Scientist: The target is the transcriptional regulator MraZ from Bacteroidota: MFLGEYRAKLDSKGRVCFPAPLRRQDDSEVRGSYVLKRGAFGKHLVIYTSEEFYRQVELVKAQVNRYSKEGDAFIREFYKNTEEQVLDPSDRLLLSKRNLEFLGGGSEVVFLGRGDSLEIWSAAEYDRAQMDPEAYAALTEKMLGDAKGMEG

The starting minibinder is: MSEEEREEAIEELRRINELMVMVEILAEGAPADGDPEEYAILAKLYFRLRRRFMEIAREVRES

Where do they meet?

Colleague: The binder's two helices cover a surface mixing hydrophobic target residues, such as Leu3, Phe41 and Leu112, with charged ones, such as Lys37, Arg114 and Glu119. All structures and binding changes here are computed, not measured in a lab.

Scientist: What does M54I do in the binder's second helix?

Colleague: It is expected to help greatly, and becomes the parent sequence. Met54 touches target Leu112 and Gln130, while Ile54 keeps only Leu112. Binder Arg58 gains a salt bridge to target Glu5, and Phe47 and Arg51 reach target Pro133. The shorter, branched side chain may let the helix settle better.

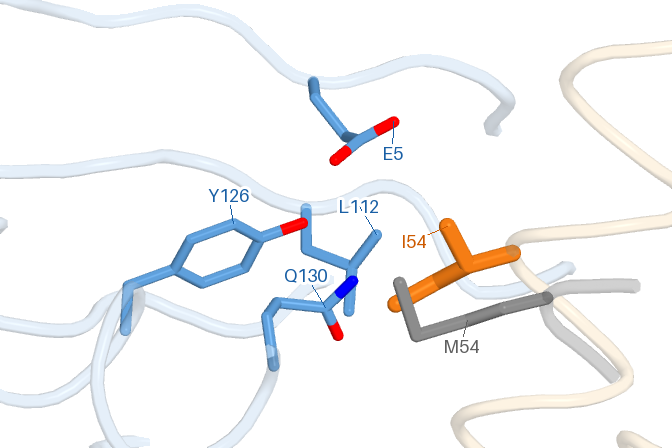
M54I near target Leu112 and Gln130, with the old side chain gray, the new orange and target residues blue. Each close-up shows one of several predicted models, with close polar atoms joined by dashes; the text counts only contacts that most of the models share.

Scientist: And E28L+R50L+I54A, across both helices?

Colleague: Predicted affinity is far lower. Leu28 reaches target Phe74 and Phe78 but gives up the salt bridge to Lys37. Leu50 loses the polar links to target Glu119 and Gln130, and Ala54 leaves target Leu112. Any of these losses could matter.

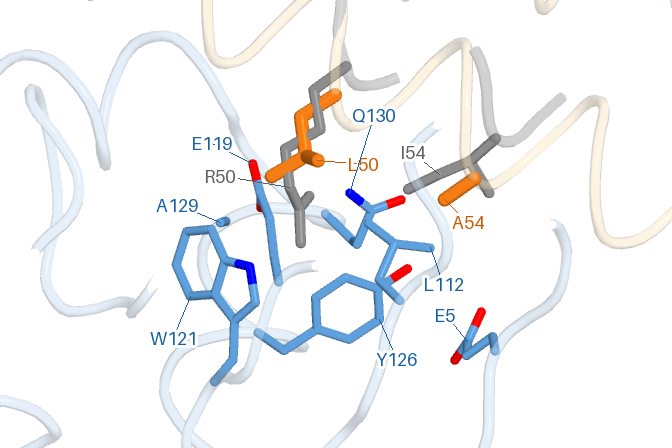
R50L and I54A near target Leu112, Glu119 and Trp121.

Scientist: What about L13K, in the first helix?

Colleague: It is expected to hurt. Leu13 rests against target Met1 and Leu3, whereas lysine only grazes Leu3. This greasy patch probably suits a charged side chain poorly.

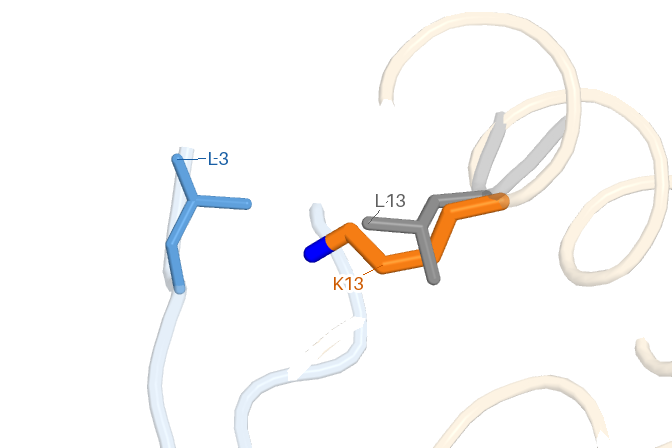
L13K near target Leu3, with the old binder overlaid on the new pose.

Scientist: How does N17S+A32V+R50L+R61L fare?

Colleague: Its predicted affinity is much lower. In the parent sequence, Asn17, Arg50 and Arg61 hydrogen-bond to target Asp116, Gln130 and Tyr6, respectively. The variant cannot be placed reliably, so its contacts offer no explanation.

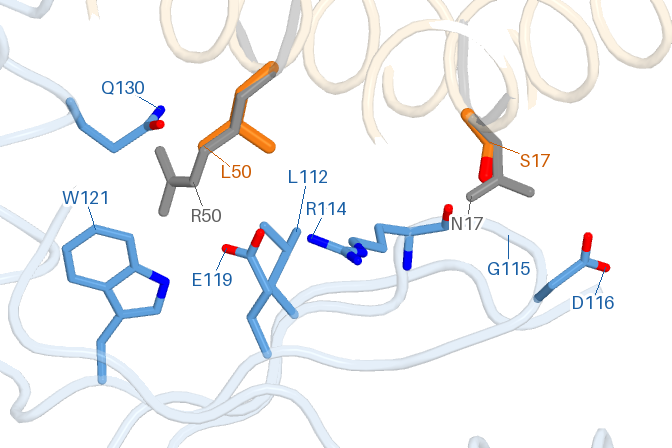
R50L and N17S near target Asp116 and Glu119, with the variant overlaid on the earlier pose.

Scientist: And A43H+R48K+R50Y+R61Y, all in the second helix?

Colleague: That is expected to hurt badly. His43, Tyr50 and Tyr61 all form hydrogen bonds, but the salt bridges from positions 48 and 50 to target Glu134 and Glu119 disappear. Binder Phe47 also leaves target Trp121 and Pro133, so the rings may disturb the fit.

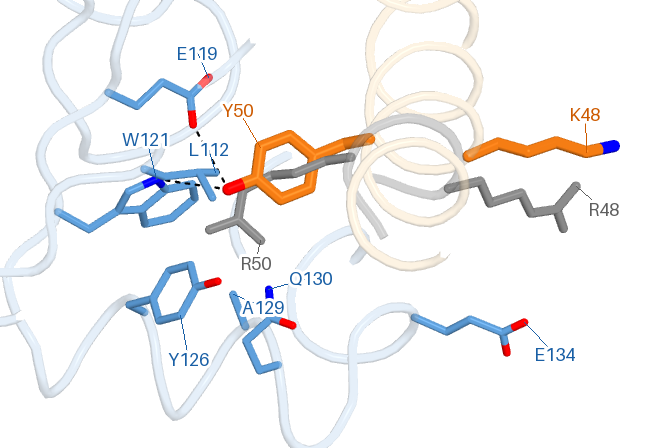
R50Y and R48K near target Glu119, Trp121 and Glu134.

Scientist: What happens with N17S+A27G+A32F+I41A?

Colleague: Predicted affinity is about the same. Ser17 hydrogen-bonds to the backbone of target Arg114 instead of to Asp116. Gly27 loosens its contact with target Phe41, while Phe32 reaches target Phe74, perhaps compensating. Binder position 41 has no lasting contact either way.

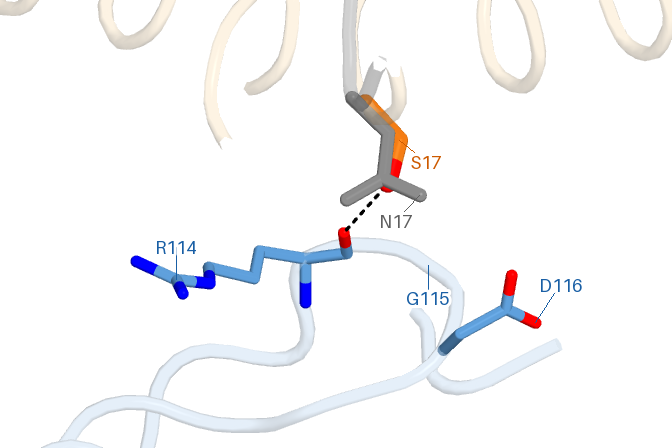
N17S near target Arg114, Gly115 and Asp116.

Scientist: Does R61E, near the binder's C-terminus, change anything?

Colleague: Little change is expected. Arg61 touches target Gly4 and hydrogen-bonds to Tyr6, while glutamate merely brushes them. Those edge contacts seem dispensable.

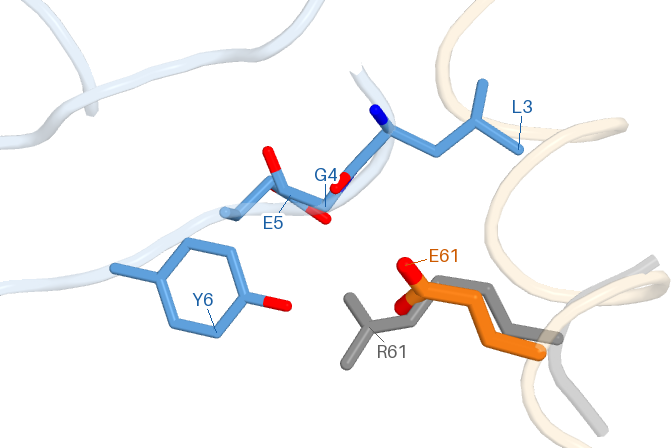
R61E near target Leu3, Gly4 and Tyr6.

Scientist: What of L42F+R50N+R51A, in the second helix?

Colleague: Predicted affinity falls sharply. Phe42 and Ala51 retain the contacts with target Phe41 and Pro133. Short, polar Asn50, however, loses target Trp121 and scarcely reaches Leu112 or Glu119. It is the likeliest cause, though not isolated.

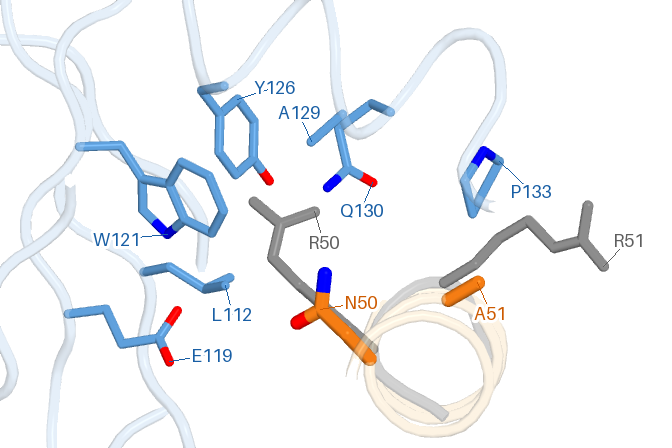
R50N and R51A near target Leu112, Glu119 and Pro133.

Scientist: And V21N+P31A+A40Q+R51S?

Colleague: This is expected to help, and becomes the parent sequence. In the first helix, Asn21 keeps valine's contact with target Gln56 and adds a hydrogen bond to Arg114. In the second, Gln40 bonds to the backbone of target Ala137. Ala31 and Ser51 make only glancing contacts. The amides plausibly suit their polar neighbors, but neither appears alone.

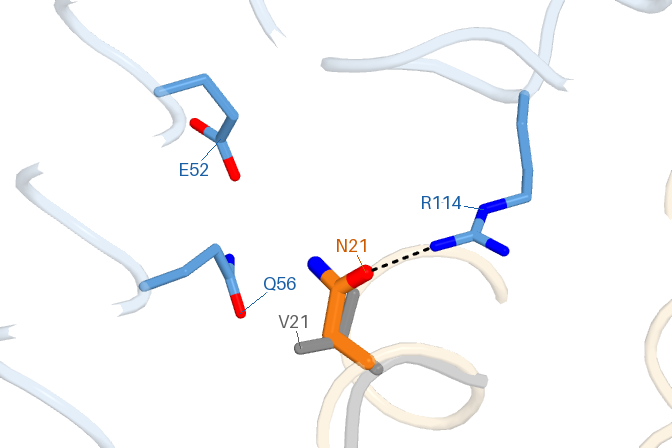
V21N near target Gln56 and Arg114.

Scientist: What does A43R do in the second helix?

Colleague: Predicted affinity is far lower. Ala43 touches target Phe41, and arginine additionally reaches Ala137, Thr140 and Glu141. Meanwhile binder Asn17 loses target Asp116, and binder Arg50 loses target Leu112. In this sequence, the extra bulk may shift the binder.

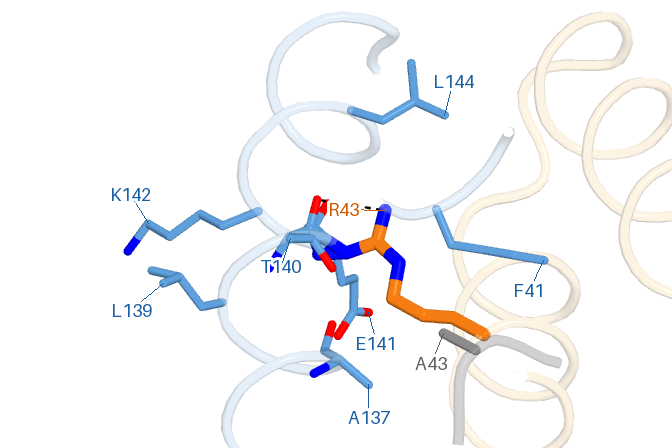
A43R near target Phe41, Thr140 and Glu141.

Scientist: How about M20Y+E28H+R50E?

Colleague: It is expected to hurt. Tyr20 lies against target Arg114, as methionine does. His28 loses the salt bridge to target Lys37, and Glu50 puts a negative charge beside target Glu119, probably turning attraction into repulsion.

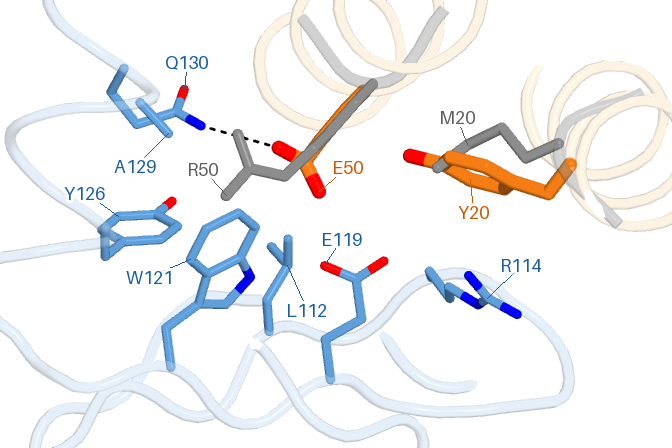
R50E and M20Y near target Arg114 and Glu119.

Scientist: And I10M, early in the first helix?

Colleague: Predicted affinity hardly moves. Methionine keeps isoleucine's contact with target Met1 and also reaches Leu3. Either hydrophobic side chain seems adequate.

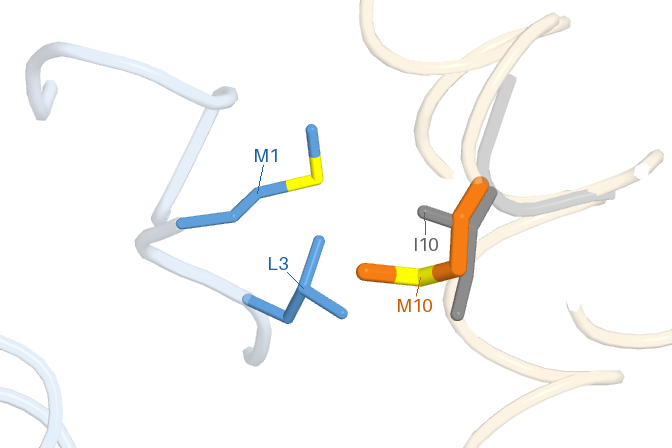
I10M near target Met1 and Leu3.

Scientist: What about G29A, late in that helix?

Colleague: No real change is expected. The added methyl group turns a faint contact with target Phe74 into packing, apparently too little to matter alone.

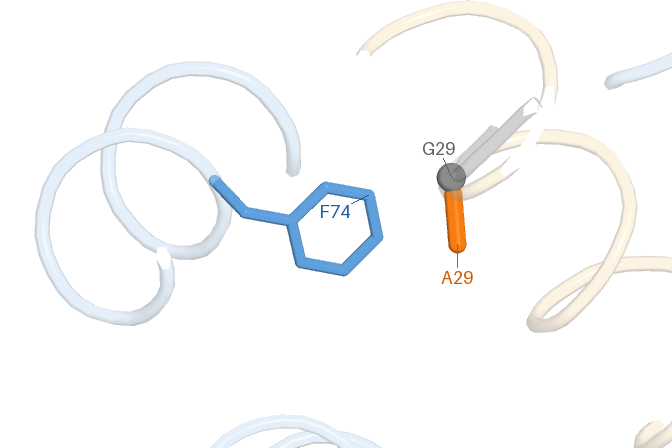
G29A near target Phe74.

Scientist: And G29A+K44R+R61L?

Colleague: Predicted affinity is higher, so this becomes the parent sequence. Ala29 meets target Phe74, and binder Glu28 gains target Ala40 and Phe78. Leu61 trades target Gly4 for hydrophobic Leu3, while Arg44, like lysine, only skims target Glu134 and Ala137. Since G29A alone is neutral, the gain presumably needs at least one of the others.

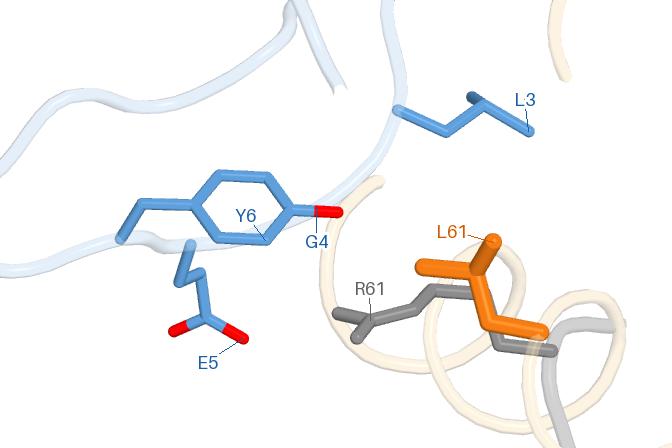
R61L near target Leu3 and Gly4.

Scientist: What does E28V+A43W+S51Q do?

Colleague: It is expected to hurt. Val28 keeps target Phe78 but loses Lys37, Ala40 and Phe74. Trp43 and Gln51 add hydrogen bonds to target Thr140 and Gln130, yet binder Phe47 leaves target Phe41. The lost salt bridge and the added bulk could both contribute.

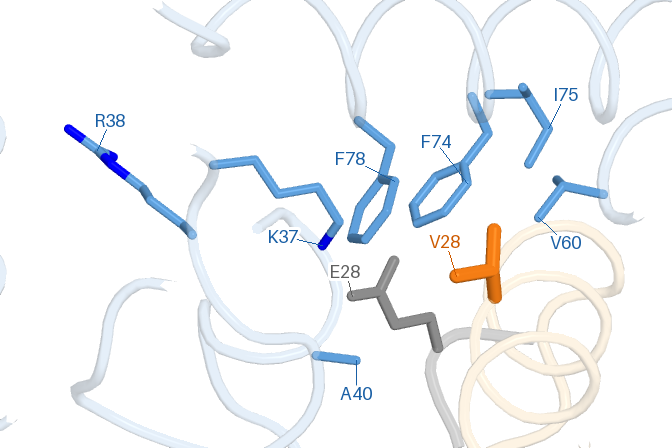
E28V near target Lys37, Phe74 and Phe78.

Scientist: And R50I on its own?

Colleague: Predicted affinity is essentially unchanged. Isoleucine keeps target Leu112 while losing Trp121, Glu119 and Gln130, and binder Ala57 gains target Leu3. So arginine's salt bridge appears dispensable here, and its loss may not explain the earlier declines.

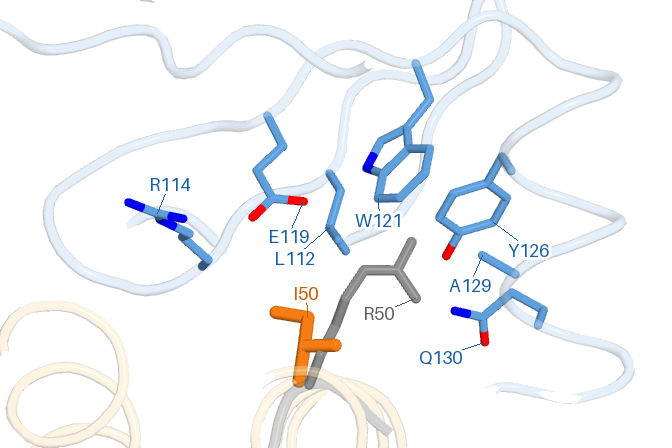
R50I near target Leu112, Glu119 and Trp121.

Scientist: What about I10M+N21S+A43R+R50L?

Colleague: It is expected to make little difference. Met10 adds target Leu3, Ser21 hydrogen-bonds to target Gln56 instead of Arg114, and Leu50 keeps only target Leu112. Arg43 now forms a salt bridge with target Glu141, so its earlier cost seems to depend on the surrounding sequence.

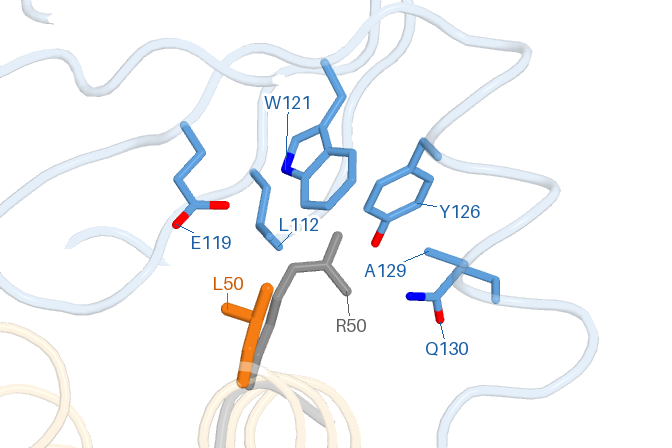
R50L near target Leu112, Glu119 and Trp121.

Scientist: Which design is best overall?

Colleague: The one carrying M54I, V21N+P31A+A40Q+R51S and G29A+K44R+R61L. Its interface is confidently modelled, and its predicted affinity is far higher than at the start: MSEEEREEAIEELRRINELMNMVEILAEAAAADGDPEEYQILARLYFRLRSRFIEIAREVLES

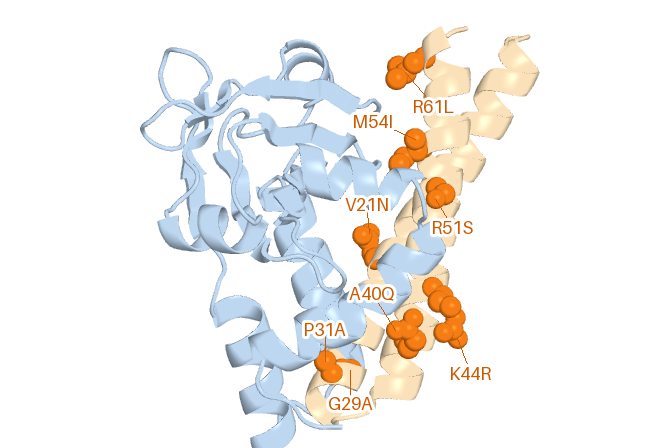
The final complex, with the target pale blue, the binder pale orange and changed side chains as orange spheres.

Scientist: So what does this target want from a binder?

Colleague: The predictions favor hydrophobic side chains at binder positions 10, 13 and 61 against target Met1 and Leu3, and isoleucine at 54 against target Leu112, the clearest single gain. Binder Tyr39, Tyr46 and Phe47 surround target Phe41, and Phe53 covers target Leu3, though none of these aromatics is varied.

Among polar contacts, they favor binder Glu28 opposite target Lys37, with amides at 21 and 40, although that evidence comes from combined substitutions. Position 50 accepts arginine or isoleucine against target Leu112, and alanine is the safest choice at 43.

They disfavor lysine at 13 and, less certainly, asparagine, tyrosine or glutamate at 50. Bulk at 43 is risky, because extra contacts there can come at the expense of others across the interface.